A tryptophan stands in an arginine-rich loop near the start of our target, a gamma-glutamylcyclotransferase AIG2-like domain-containing protein from Chloroflexota. Beside it lie several strands and a short helix, and against this surface we set a 92-residue minibinder.

The target reads: MRRRRAPREWVQHPIFVYGTLRPGQPNYGPFIGYYTVAILPALISGMTLYSLGAYPVMVESKGDSQVRGEVIILHPAAYYRVRLRLDQLEGCAPGEETGLYRRVKRQVKLINSSSEALVWCYLGNPEALAKYPHTPIPEGDWGVYLQEREISAKHD

The starting binder reads: FAEYFLIVLKLGRPAARKAVRLMLELAKEMKKDAGPLAPKYQELIEIYEEILRLSGNPKISDAEIAKEVKRLFKEYEKDPENVEVLYDLFYP

Backbone model:
Amino acid sequence: MRRRRAPREWVQHPIFVYGTLRPGQPNYGPFIGYYTVAILPALISGMTLYSLGAYPVMVESKGDSQVRGEVIILHPAAYYRVRLRLDQLEGCAPGEETGLYRRVKRQVKLINSSSEALVWCYLGNPEALAKYPHTPIPEGDWGVYLQEREISAKHD
Amino acid sequence: FAEYFLIVLKLGRPAARKAVRLMLELAKEMKKDAGPLAPKYQELIEIYEEILRLSGNPKISDAEIAKEVKRLFKEYEKDPENVEVLYDLFYP
Repeated sequence: MRRRRAPREWVQHPIFVYGTLRPGQPNYGPFIGYYTVAILPALISGMTLYSLGAYPVMVESKGDSQVRGEVIILHPAAYYRVRLRLDQLEGCAPGEETGLYRRVKRQVKLINSSSEALVWCYLGNPEALAKYPHTPIPEGDWGVYLQEREISAKHD
Repeated sequence: FAEYFLIVLKLGRPAARKAVRLMLELAKEMKKDAGPLAPKYQELIEIYEEILRLSGNPKISDAEIAKEVKRLFKEYEKDPENVEVLYDLFYP
């Protein structure tokens, strides 16, 4: 039996999710939910959020804009399997890059404490985003954006 | 190996303790079929139990817990077989 090698990076940084992977969103359960140790509300600064209709893309910006999400702390024994599946979902797997997202390390600020965390997140490539119709989300919160659209539809 | 716990401890003691409880239960399960490695799993079980004892005491600071966790894993990792036990536990 071939012995498994340690991943090149030993550090199991938590994962920051801001879109369809957020708790209560369609991809949370299938990809993350069984393996969650903790969910910590957080903000990432220097980012602008856009809607592509069914899902959002966060891109780096020079302003002070923030994007709301959650830091997901994963079961340590499932961490690398989950991260691989997330990389595949987001088109970031080695040799399989689709160009819309890249996985990067960034600092986020926890909402319910003064702590900051270094996390992995899936950041949009601006040149790839330009290929799709997209709408700014000025609030920086995918959940609020969806809720407001639902409320507006109900009042029509 | 210790770095996962240290990262989570900075984010909150309850989450860190939950992660350790999960790894403790996994280590107990893997010990059942470990054969000659069962004593190595038992050592690791005792490490996780000590971490829970320390982190369950509110008079012990997070800094003191982090220092002791680093020491426990550094000592455990001196034996290459223990490193392989950790690999199997973290990357099953």

Every structure and binding effect here is a model's prediction, and none is an experimental finding. Each candidate makes changes to the incumbent, the best binder so far, and is compared with it.

## Position 12

How does tyrosine in place of Gly12 stack up against the starting binder? Far ahead in predicted binding, and it becomes the incumbent. This loop glycine has no steady contact, whereas tyrosine rests on the target's Leu40. Covering that hydrophobic side chain probably outweighs the contact the binder's Leu11 loses with the target's Ile73.

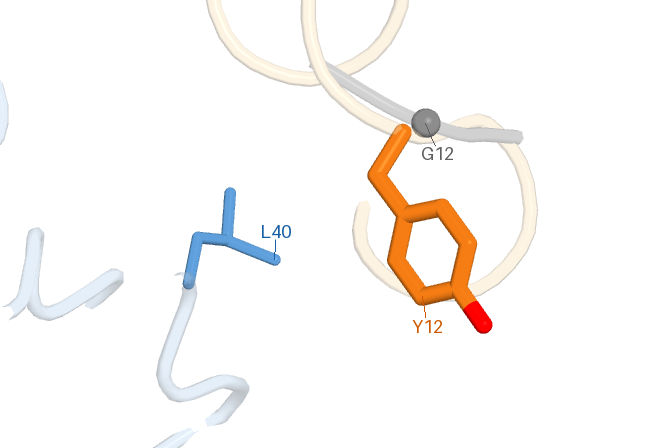
Tyrosine in place of Gly12 beside Leu40, with old side chains gray, new ones orange and target residues blue. These views use one predicted model apiece and draw its polar contacts as dashes; only those that persist from model to model count as bonds in the text.

## Positions 11 and 84

Will the target be bound less tightly with valine in place of Leu11 and tyrosine in place of Glu84? Yes, less tightly, by prediction. From helix 1, leucine reaches the target's Leu40, Leu110 and Ala117; the shorter valine keeps only Ala117. Tyr84 finds the target's Arg2, but the lost hydrophobic cover may matter more.

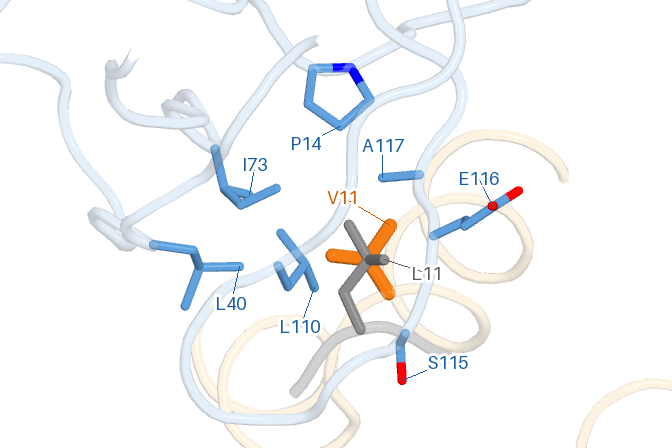
Valine in place of Leu11, near the target's Leu40, Leu110 and Ala117.

## Position 89

What is your verdict on tryptophan in place of Leu89: help, hindrance or neither? A large predicted hindrance. Both side chains, in helix 5, only graze the target's Ala77, but the binder's Met23 and Pro92 now lose their hold on it. The bulky ring may unsettle its neighbours.

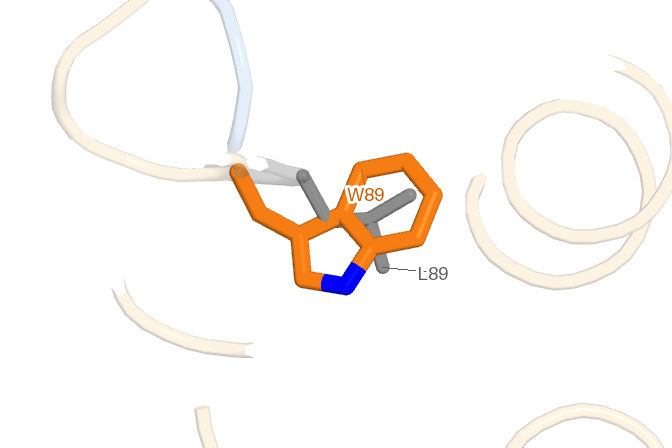
Tryptophan in place of Leu89, with no target residue close enough to show.

## Positions 19 and 48

Would glycine in place of Ala19, with phenylalanine in place of Tyr48, disrupt binding? Yes, predicted binding suffers. Ala19 sits against the target's Pro76, which glycine merely brushes, and glycine could also loosen helix 2. Position 48 makes no steady contact either way, though we cannot exclude an effect there.

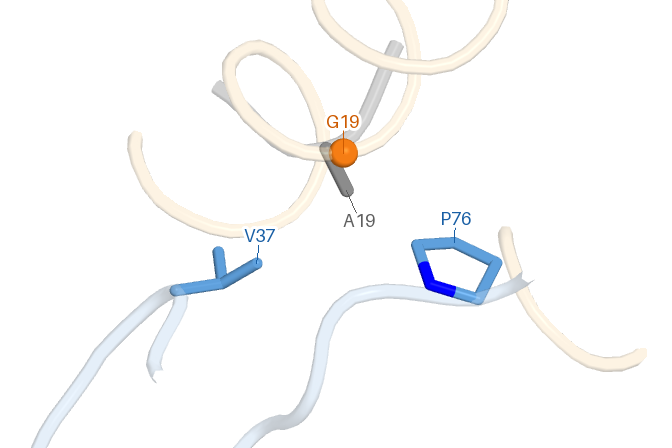
Glycine in place of Ala19, near the target's Val37 and Pro76.

## Positions 4, 11 and 91

Would tryptophan in place of Tyr4, asparagine in place of Leu11 and aspartate in place of Tyr91 help or hurt? They hurt predicted binding badly. Trp4 keeps the target's Pro76 but loses Gln12 and a hydrogen bond to Leu74's backbone. Asn11 trades the target's Leu40 and Ala117 for a hydrogen bond to Ser115, while Asp91 leaves the target's Tyr80 for a salt bridge with Arg4. The new polar links apparently cannot repay the lost packing.

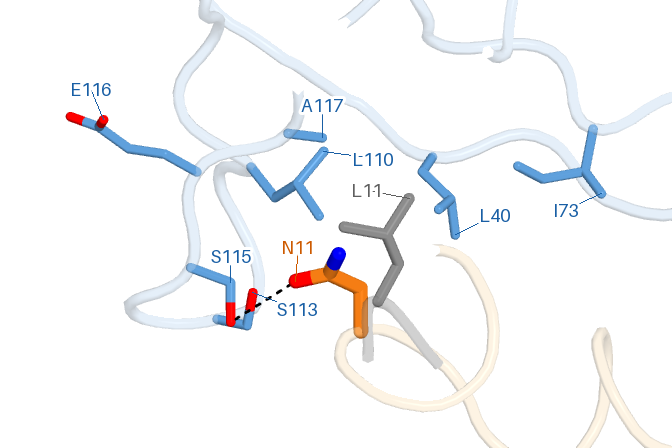
Asparagine in place of Leu11, near the target's Leu40, Leu110, Ser115 and Ala117.

## Positions 84, 90 and 92

How do threonine in place of Glu84, proline in place of Phe90 and tyrosine in place of Pro92 compare with the incumbent? They fall far behind in predicted binding. Phe90 and Pro92 ordinarily cover the target's Pro76 and Ala77, but this candidate cannot be placed reliably, so its contacts are unknown. Proline may distort helix 5.

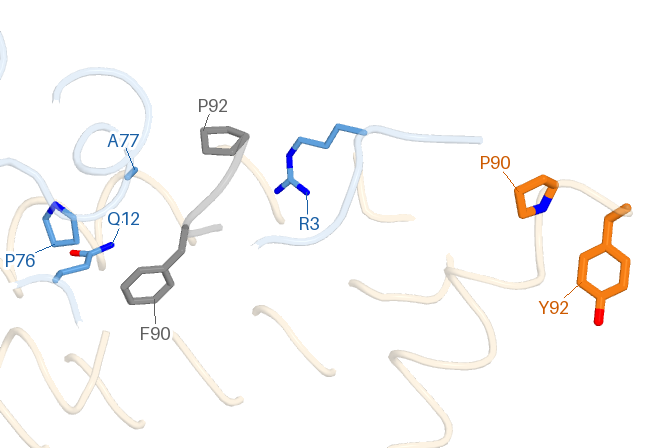
Tyrosine in place of Pro92 and proline in place of Phe90, overlaid on the incumbent's pose near the target's Pro76 and Ala77.

## Positions 11 and 22

Is the target held less tightly with glutamine in place of Leu11 and aspartate in place of Leu22? Yes, far less, the model predicts. Gln11 exchanges leucine's hydrophobic contacts for a hydrogen bond to the backbone of the target's Glu116. Asp22 still meets the target's His75, but brings a charge that may be costly to shield from water.

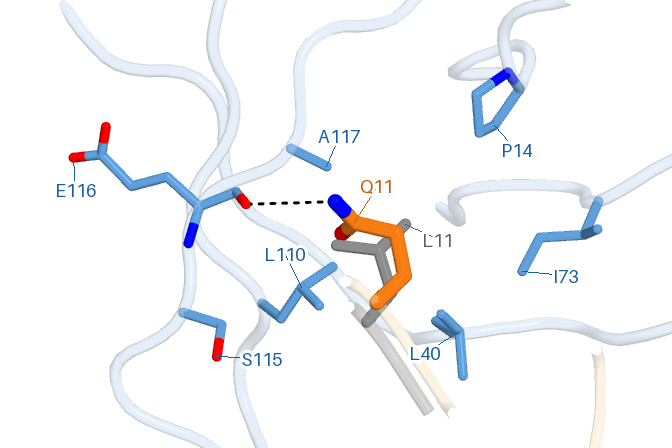
Glutamine in place of Leu11, near the target's Leu40, Leu110, Glu116 and Ala117.

## Positions 18, 22 and 88

How would you judge isoleucine in place of Lys18, lysine in place of Leu22 and glutamate in place of Asp88? A predicted hindrance. Ile18 keeps the target's Val37, Lys22 touches both Val37 and His75, and position 88 loses only a glancing contact with the target's Arg3. These contacts do not explain the decline.

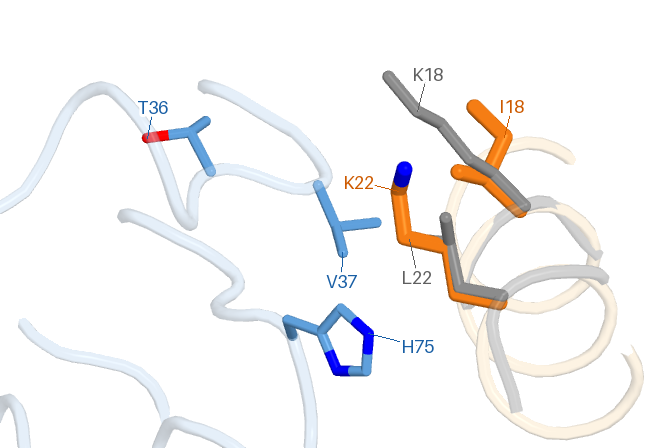
Lysine in place of Leu22 and isoleucine in place of Lys18, near the target's Thr36, Val37 and His75.

## Position 18

Would leucine in place of Lys18 disrupt binding? Yes, it is predicted to weaken it. Both lie against the target's Val37, so a more hydrophobic partner is not automatically better. Lysine can hydrogen-bond to that residue's backbone, as in the starting complex, and leucine's side chain cannot, which may be the reason.

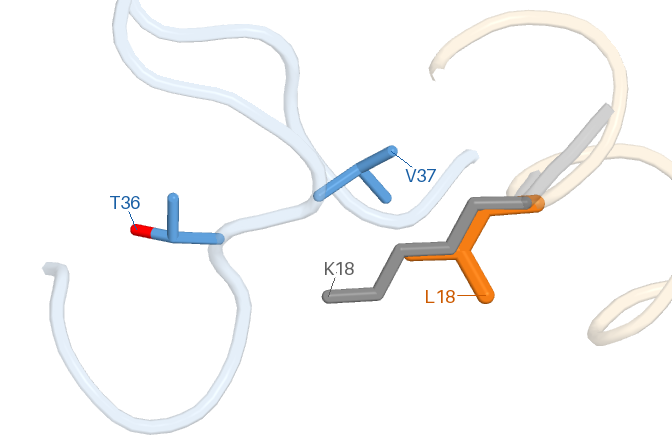
Leucine in place of Lys18, near the target's Thr36 and Val37.

## Position 22

Does isoleucine in place of Leu22 help or hurt? It hurts predicted binding. Contact with the target's His75 survives, and others appear elsewhere, so the contacts offer no explanation. Branching close to the backbone may suit helix 2 less well.

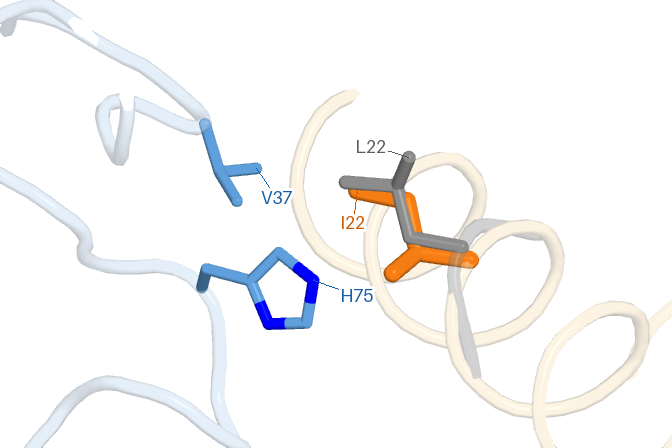
Isoleucine in place of Leu22, near the target's Val37 and His75.

## Positions 7, 18 and 26

Where do methionine in place of Ile7, alanine in place of Lys18 and arginine in place of Leu26 stand against the incumbent? Far behind, by prediction. Met7 keeps the target's Pro14 and Arg26 settles against Ala77, but Ala18 hardly reaches Val37. The binder's Leu11 and Met23 also lose Leu40 and Ala77 respectively, suggesting a broadly poorer fit.

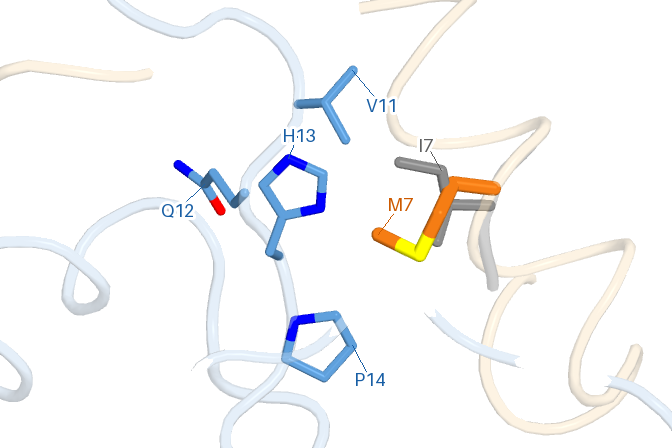
Methionine in place of Ile7, near the target's Val11 through Pro14.

## Positions 1, 4 and 87

Will binding loosen with glycine in place of Phe1, histidine in place of Tyr4 and glutamate in place of Tyr87? No, it is predicted to tighten, and we have a new incumbent. His4 keeps the target's Gln12 and Pro76 but drops the hydrogen bond to Leu74. Position 87 shifts from the target's Arg5 to Trp10, which the binder's Phe90 now also meets and Gly1 brushes. Glutamate may suit this arginine-rich loop, but no single change can claim the gain.

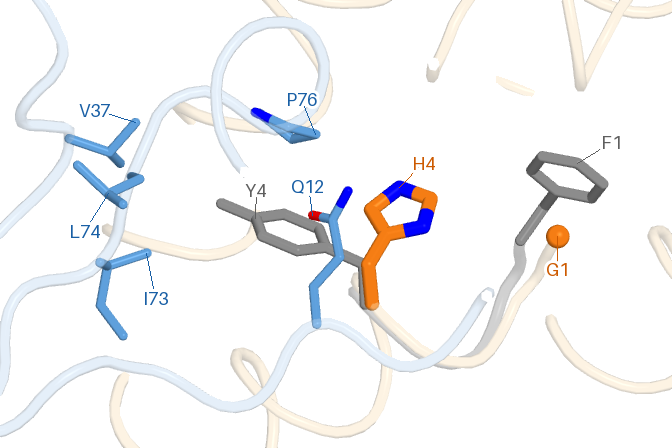
Histidine in place of Tyr4 and glycine in place of Phe1, near the target's Gln12, Leu74 and Pro76.

## Positions 18 and 87

Are arginine in place of Lys18 and proline in place of Glu87 a help, a hindrance or neither? A severe predicted hindrance. Arg18 retains the target's Val37, but Pro87 abandons Trp10 for Arg4 and Arg5. The binder's Phe90 also loses Trp10, and Tyr91 loses its hydrogen bond to the backbone of the target's Glu9. Proline plausibly deforms helix 5.

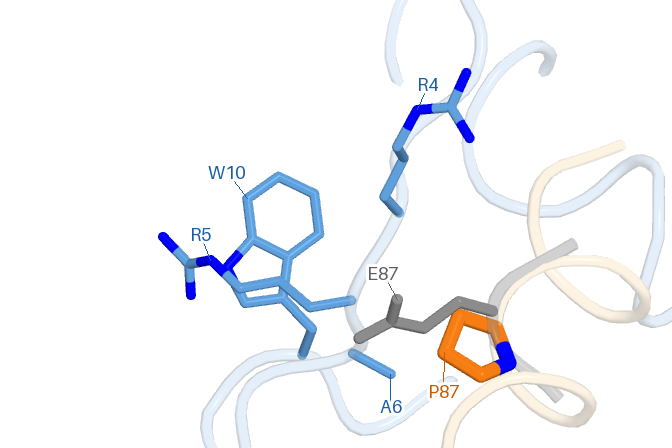
Proline in place of Glu87, near the target's Arg4, Arg5 and Trp10.

## Position 40

Would asparagine in place of Lys40 disturb binding? No, predicted binding looks about the same, and the incumbent stays. Neither residue, in helix 3, steadily touches the target.

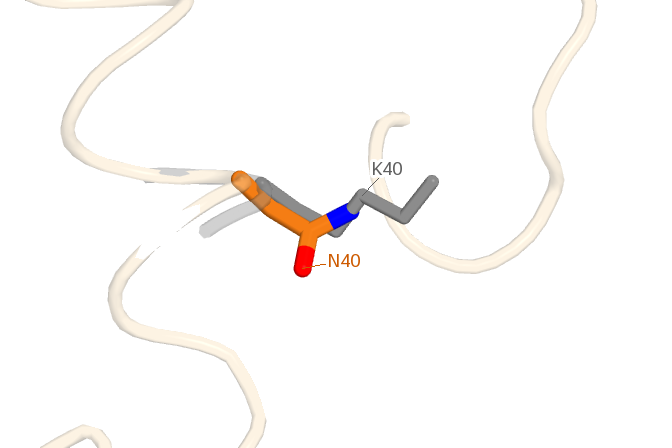
Asparagine in place of Lys40, with no target residue close enough to show.

## Positions 20 and 44

Would alanine in place of Val20 and isoleucine in place of Leu44 help or hurt? They help predicted binding, and this candidate takes over. Neither position has a steady target contact before or after, leaving the gain unexplained; perhaps helices 2 and 3 settle together better.

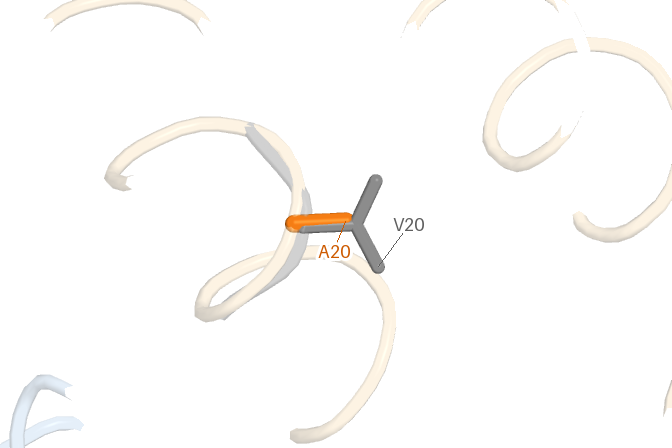
Alanine in place of Val20, with no target residue close enough to show.

## Position 7

How does methionine in place of Ile7, by itself, measure up? Behind the incumbent in predicted binding. It keeps the target's Pro14, but the binder's Met23 loses Ala77 and its Leu86 loses Trp10. The more rigid isoleucine may seat the binder better.

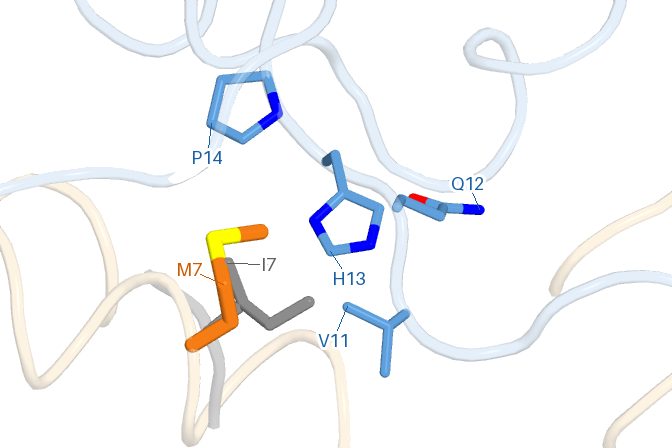
Methionine in place of Ile7, beside the target's Gln12, His13 and Pro14.

## What the target wants

The best design carries Gly1, His4, Tyr12, Ala20, Ile44 and Glu87. It has a confidently modelled interface and is predicted to bind far better than the start.

Its sequence reads: GAEHFLIVLKLYRPAARKAARLMLELAKEMKKDAGPLAPKYQEIIEIYEEILRLSGNPKISDAEIAKEVKRLFKEYEKDPENVEVLEDLFYP

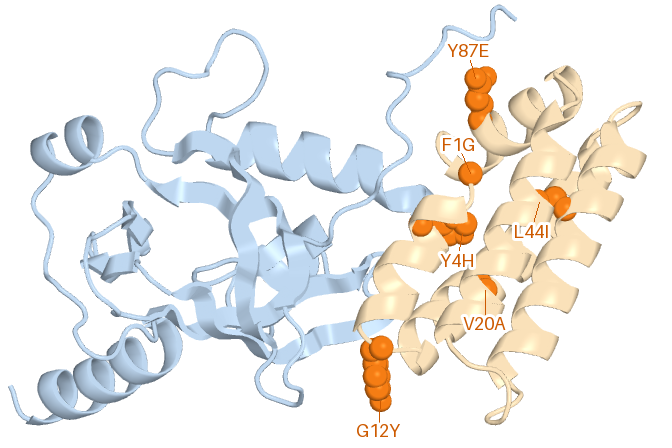
The final complex, with the target pale blue, the binder pale orange and side chains that differ from the start as orange spheres.

The predictions favor hydrophobic cover on the target's strands: tyrosine at binder position 12 over Leu40, and leucine at 11 against Leu110 and Ala117. Nearby, they favor isoleucine at 7 on the target's Pro14, lysine at 18 by Val37 and leucine at 22 on His75.

The target's Pro76 and Ala77 take a largely nonpolar rim from the binder's His4, Ala19, Met23, Phe90 and Pro92. The binder's Leu86, Glu87 and Phe90 gather around the target's Trp10, and Tyr91 rests on Tyr80.

The predictions disfavor tryptophan at 89 and, though these are tested only alongside other changes, shorter or polar residues at 11, glycine at 19 and proline within helix 5. Above all, they favor preserving close packing over trading it for new hydrogen bonds or salt bridges.